Researcher: The target is a HAD family hydrolase from Microbulbifer: MSRQLVVLDLDETLIHSCHEWIGKKPSFSISNAMVHIRPGAERLLAELSEHFVLAVWTASYGLYIQDIVKRLFGGVDNLEFLLTREDCAQITENDGYDAFVKDTRKIVELGWSYENFIVIDDKPHLVKSEYNNVIEVKPYYGSTIDEELFTLADQIVSLKGSNLKNAAKI

The starting binder is an 81-residue minibinder: QSPAEILMEAELNELFKASGISRDDARRILNDIKRAQARYGDKGDDEKLREAVKIFLKEYRAYSESAVDQIMDILKKYRNQ

This is the structural model for those sequences.
């Protein structure tokens, strides 16, 4: 049976990090960063790990990526891979800001076929894919009543064993 | 949101854009700066405000004394408006 992979974003997908108090107690702090774990993230990751190989691709170069991965995933050794901003392509968007694109051909170079992986991200327009295998989540900014992840596990697990090329299709 | 806050944010965003800071990083820095301005700057504690700004810029590899000075000038310009 072919292994299937879920590639997860961090910022605004599973966590929200800031350097000032936002009126809510953070889940944990790392040096000067206050990290808010999205409601349901730990349950989602536990559920997904029962059915999929997990990886992370973050457009961050924050010093704390490994600490966040340790808190959410138990450590980098539990990931198929960890890709960061250095693995992204840099572009300039229409309004003149720079942005970082996750080109999913890099996942293919790591040995995965499009039928066997999906990407979860709050900015799908910055995930370049040949197919419709990028599942969008609404961005998370620290709300304790956020419910976006509660049904996501069931949605993703229902795809196990299928061709994932067009998993984001409705 | 006050007119002064809108103008302040516009000036800060132009500075961030000119510095090559990504949209997401600019949003994060801006939100942290606004909170630090409320916490320290509105009370006149410019020393603590400046130290906070320095930390925010370092976290995004955007630190220079010139950048800190420009941000502090913008924050002071709009403080009482």

Where do they meet?

Modeller: Binder helix 1 lies against the target's D95 to Y97. Helix 2 runs past the target's acidic E93, D95, E12 and E20 and its basic R85 and K123, while helix 3 meets target H19, N32 and Y64. All structures here are computed, so every effect on binding is a prediction, not a measurement.

Researcher: Take R27→I + R35→K, in helix 2. R27 forms a salt bridge with target E12, and R35 rests against target E20 and I22.

Modeller: Predicted affinity decreases sharply, and the binder finds no reliable placement. Isoleucine cannot keep the salt bridge and lysine lacks arginine's broad, flat tip, so either might be responsible. The start remains the incumbent.

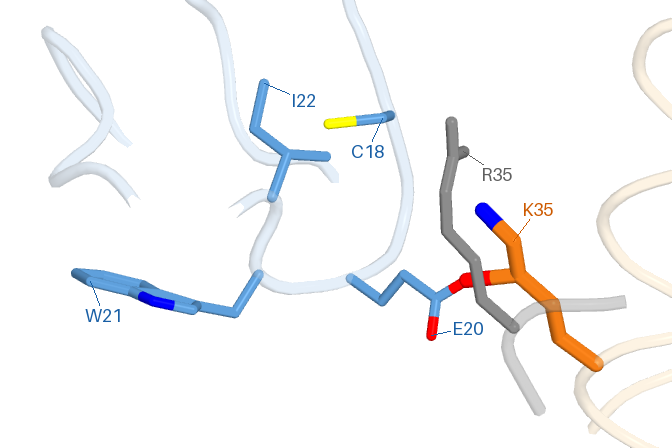
R35→K beside target E20, W21 and I22, with the old side chain gray, the new one orange and target residues blue. Throughout, dashed lines are the polar contacts of just the one model drawn; only those that persist from model to model count as bonds in the text.

Researcher: What about R28→K + Y60→H? R28 pairs with target E12, and Y60, in helix 3, leans on target H19.

Modeller: Predicted binding is essentially unchanged, so the incumbent stays. K28 bridges to both D11 and E12, while H60 only grazes the target's H19 and Y61. A gain and a loss may cancel, or both may be minor.

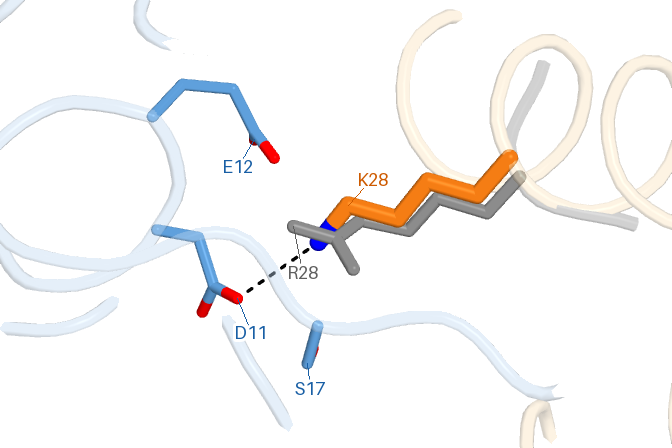
R28→K near target D11, E12 and S17.

Researcher: And R23→H + R35→K? R23, in helix 2, bridges to target E93 and D95, lies against Y97 and hydrogen-bonds backbone to backbone with D98. R35 touches E20 and I22.

Modeller: This design scores far below the incumbent, with no dependable binding geometry. Short, mostly neutral histidine is probably a poor partner for those carboxylates. However, R35→K appears in both large drops, so it is also suspect.

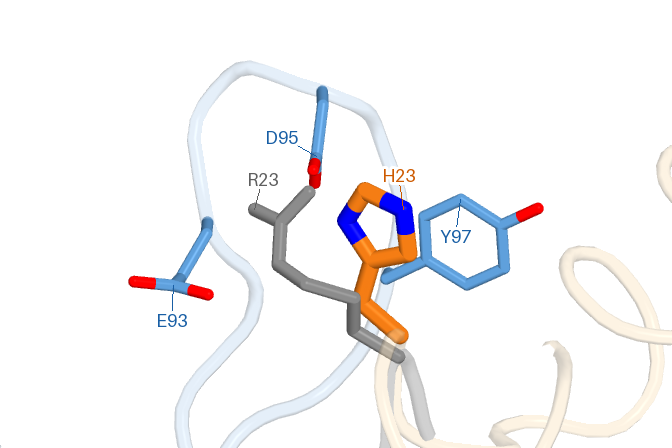
R23→H near target E93, D95 and Y97.

Researcher: Consider R27→H + Y60→L, replacing the partners of target E12 and H19.

Modeller: Predicted binding is weaker. H27 makes no lasting contact, L60 just brushes target Y61, and binder D32 loses its hydrogen bond to the E20 backbone. The missing E12 salt bridge is a plausible cause, though it isn't isolated.

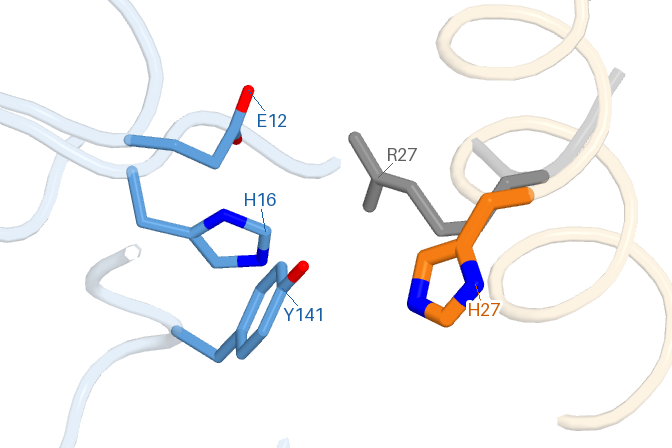
R27→H near target E12, H16 and Y141.

Researcher: How does Y60→H + R61→G fare? Y60 contacts target H19, and the loop residue R61 lies against target Y61.

Modeller: Predicted affinity increases, making this the incumbent. Both new residues hardly meet the target, but binder E59 gains a hydrogen bond to H19. Perhaps trimming these side chains lets the end of helix 3 settle more comfortably.

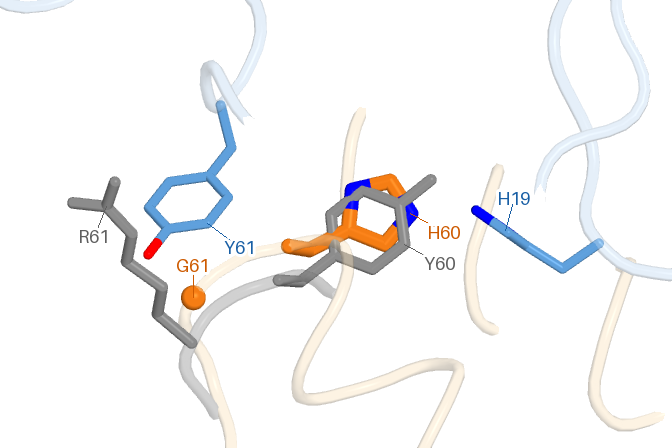
Y60→H + R61→G beside target H19 and Y61.

Researcher: Now D24→E + F56→M. D24, in helix 2, forms a salt bridge with target K123. F56, in helix 3, covers target H19 and E20.

Modeller: The pair is predicted to destabilize the complex severely. E24 still touches K123 but loses the salt bridge and approaches the like-charged E12. M56 scarcely reaches E20. Repulsion and lost aromatic packing may both contribute.

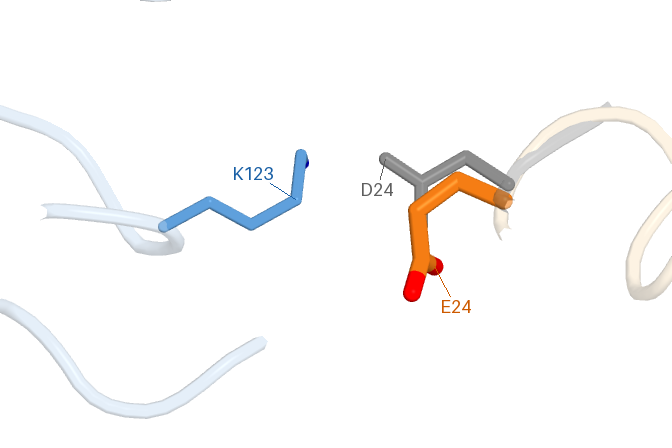
D24→E beside target K123.

Researcher: What happens with F56→Y + E59→H? F56 sits on target H19 and E20, and its helix 3 neighbour E59 hydrogen-bonds to target H19 and Y64.

Modeller: It scores below the incumbent. Y56 keeps the packing and adds a hydrogen bond to E20, whereas H59 touches H19 and Y64 without bonding to either. Losing glutamate's acceptor oxygens seems the likelier cost.

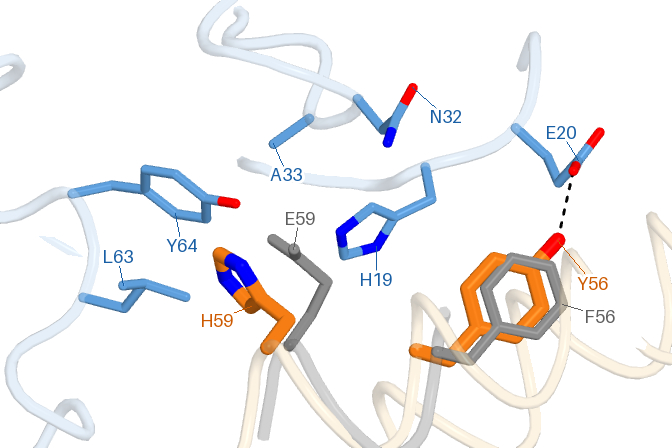
F56→Y + E59→H near target H19, E20 and Y64.

Researcher: Take N13→H + H60→Y. N13, in helix 1, hydrogen-bonds to target Y97, while H60 only skims target H19 and Y61.

Modeller: Predicted affinity holds level, and neither substitution is kept. H13 retains the hydrogen bond and also packs against Y97, and Y60 returns to H19. The added contact brings no evident net benefit.

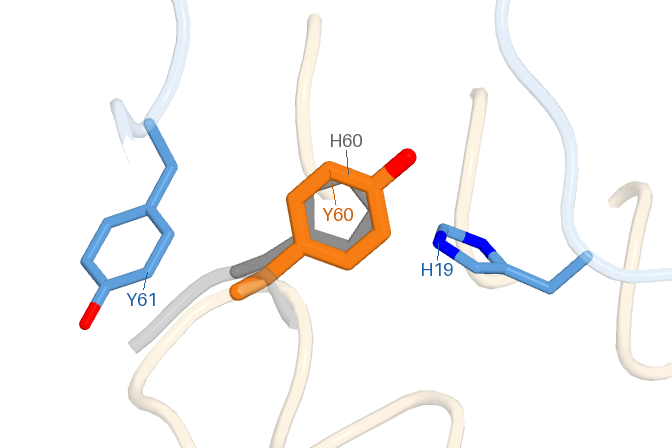
H60→Y beside target H19 and Y61.

Researcher: What of S22→A + R28→K? S22, in the loop before helix 2, touches target F100. R28 pairs with E12 but sits near the target's positive K123.

Modeller: This is predicted to stabilize the complex and becomes the incumbent. A22 nestles against D98 and F100. K28 bridges to D11 and E12 and hydrogen-bonds to the side chain and backbone of S17. Lysine's compact charge may fit this acidic pocket better, but its earlier pairing was neutral, so alanine or the changed background could matter too.

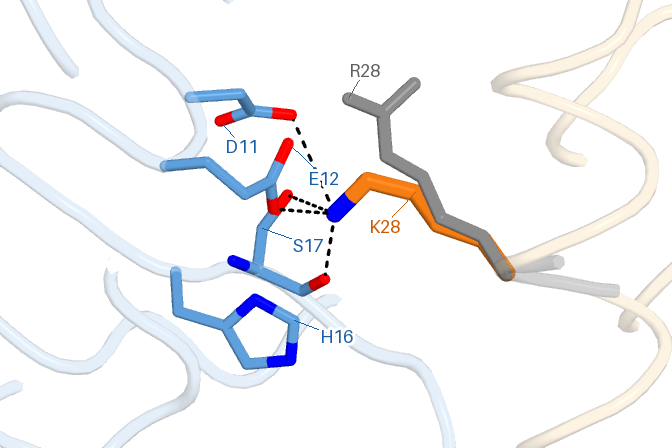
R28→K among target D11, E12, H16 and S17.

Researcher: And A26→V + E59→W? A26, in helix 2, contacts target Y97. E59 now hydrogen-bonds to target H19, N32 and Y64.

Modeller: Predicted binding is much weaker. V26 still meets Y97, and W59 spreads over H19, I30, A33 and Y64 without those hydrogen bonds. Binder R27 also loses its bridge to E12. As with histidine at 59, ring packing seems not to replace the polar network, though valine's extra bulk may contribute.

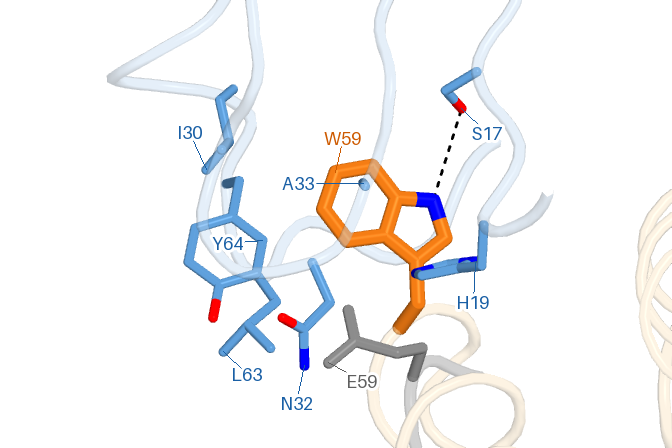
E59→W near target H19, I30, N32, A33 and Y64.

Researcher: Consider F16→D + D24→E. F16, in helix 1, lightly touches target Y97, and D24 pairs with target K123.

Modeller: Predicted affinity falls steeply. E24 again gives up the salt bridge and approaches E12, suggesting that glutamate is too long here. D16 remains marginal at Y97, and binder K17 loses its hold on D95 and G96, so helix 1 may suffer as well.

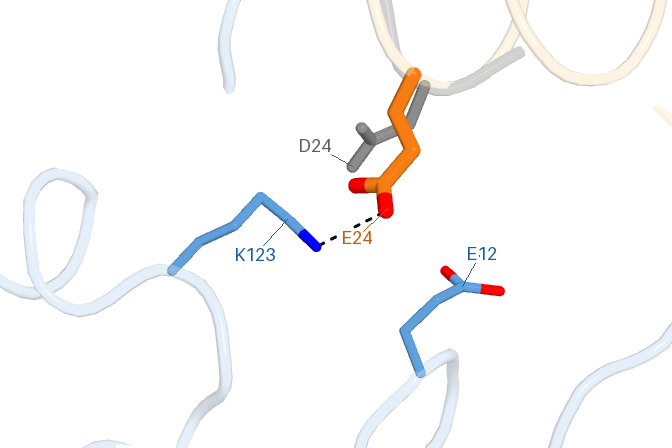
D24→E near target E12 and K123.

Researcher: How about N13→H + A52→K? N13 now both bonds to and packs against target Y97. A52, in helix 3, has no consistent contact.

Modeller: This design scores above the incumbent and replaces it. H13 preserves the Y97 contacts, while K52 reaches target E20 to form a salt bridge. Since N13→H was part of a neutral pair before, the new charge pairing is the likelier source, though it is never tested alone.

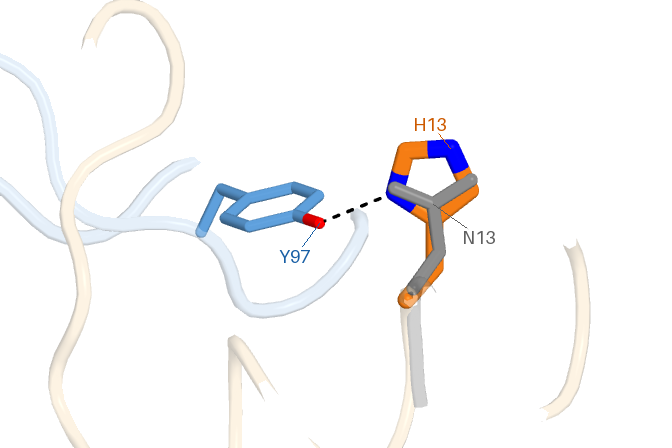
N13→H beside target Y97.

Researcher: Take H13→M + H60→W. H13 bonds to and rests on target Y97, and H60 grazes target H19 and Y61.

Modeller: Predicted affinity decreases. M13 packs on Y97 but hydrogen-bonds only through its backbone, and W60 presses against H19 and Y61. Meanwhile, binder F16 and A26 leave Y97, and R27 loses E12. The substitutions may shift the binder enough to spoil existing contacts.

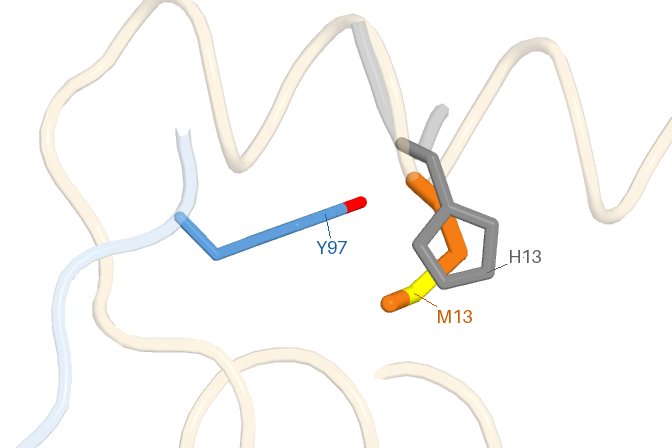
H13→M beside target Y97.

Researcher: What about A22→P + I55→L? A22 touches target D98 and F100, and I55, in helix 3, touches target N32.

Modeller: Predicted binding is comparable, so the incumbent stands. Both replacements keep the same partners, suggesting some tolerance for nonpolar side chains of similar size.

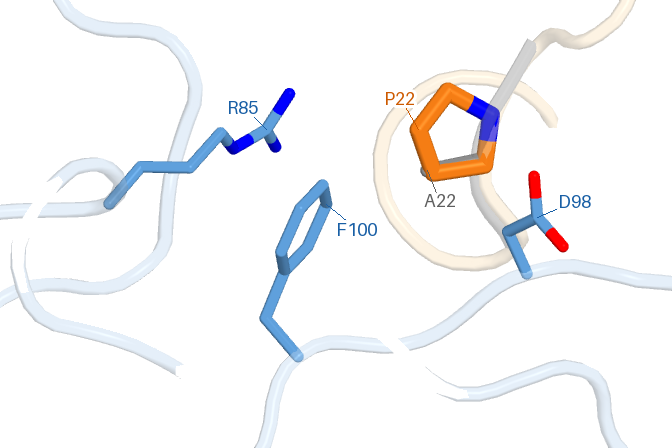
A22→P near target R85, D98 and F100.

Researcher: And K28→F + R39→E? K28 engages target D11, E12 and S17, while R39, in helix 2, bridges to target E20.

Modeller: These are predicted to destabilize the complex greatly. F28 lies against S17, C18 and H19 with no salt bridges, E39 has no stable partner, and binder D24 loses K123. Removing positive charge opposite these acidic residues probably explains much of it.

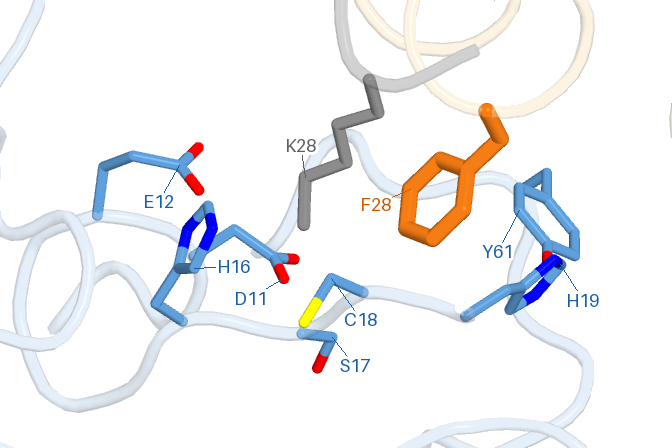
K28→F near target D11, E12, S17, C18 and H19.

Researcher: Consider A22→L + K52→L. A22 sits against target D98 and F100, and K52 pairs with target E20.

Modeller: The design scores far below the incumbent. L52 disengages from the target. L22 extends to R85 and A99, but binder R23 loses its backbone bond to D98, and R27 its bridge to E12. Leucine may crowd the loop where alanine and proline fit, compounding the lost E20 pairing.

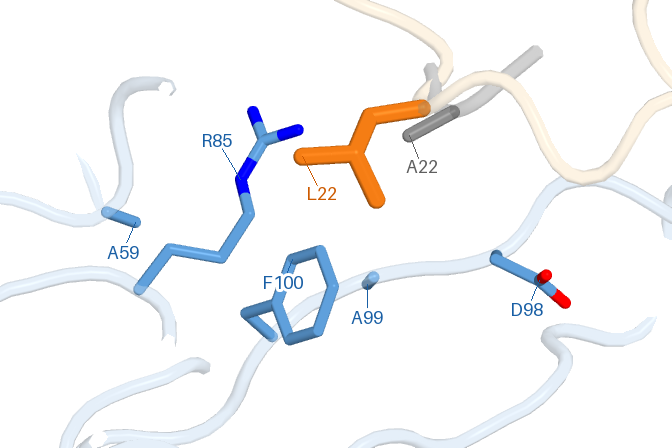
A22→L near target R85, D98, A99 and F100.

Researcher: How does R35→F + K52→R fare? R35 lies along target E20 and I22, and K52 bridges to E20.

Modeller: Predicted affinity stays about the same, and the incumbent is retained. F35 keeps the packing, while R52 keeps the bridge and adds a hydrogen bond to the H19 backbone. Position 35 may need a broad surface more than a charge, which would also fit the lysine results.

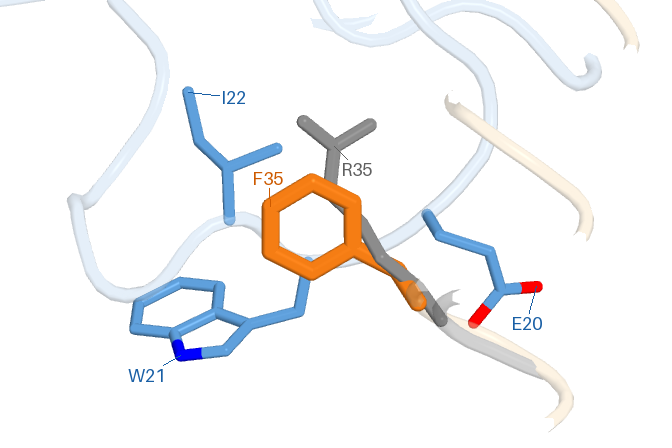
R35→F beside target E20, W21 and I22.

Researcher: Which design is best overall?

Modeller: The one carrying N13→H + S22→A + R28→K + A52→K + Y60→H + R61→G: QSPAEILMEAELHELFKASGIARDDARKILNDIKRAQARYGDKGDDEKLREKVKIFLKEHGAYSESAVDQIMDILKKYRNQ

Its predicted binding is far stronger than the start's, and the interface is modelled with confidence.

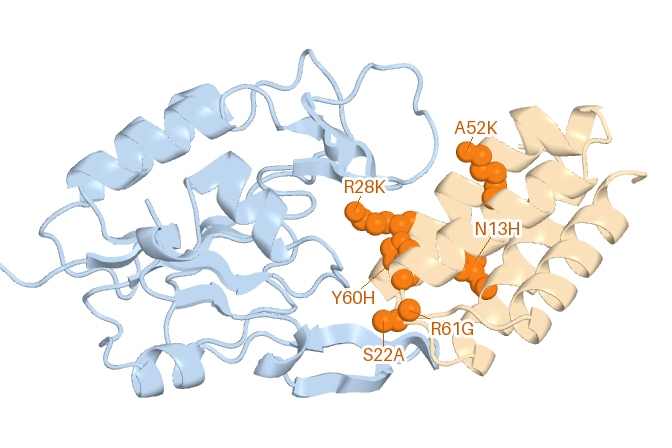
The final complex, with the target pale blue, the binder pale orange and side chains that differ from the start as orange spheres.

Researcher: What does this target want from a binder?

Modeller: The predictions favor positive side chains facing its acidic residues: R23 for E93 and D95, R27 for E12, K28 for D11 and E12, and R39 plus lysine or arginine at 52 for E20. They favor the short acids D24 and D25 opposite target K123 and R85, with D32 bonding to the backbone of H19 and E20, and E59 to H19, N32 and Y64.

Around target Y97, they favor keeping binder F16, K17, A26 and a hydrogen-bonding side chain at 13. Position 22 suits a compact nonpolar residue, 35 a broad one, and 56 an aromatic ring, while 60 and 61 need little contact.

They disfavor glutamate at 24, lysine at 35, rings at 59, leucine at 22 and removal of the basic anchors. Because every substitution comes paired with another, these individual preferences remain inferences.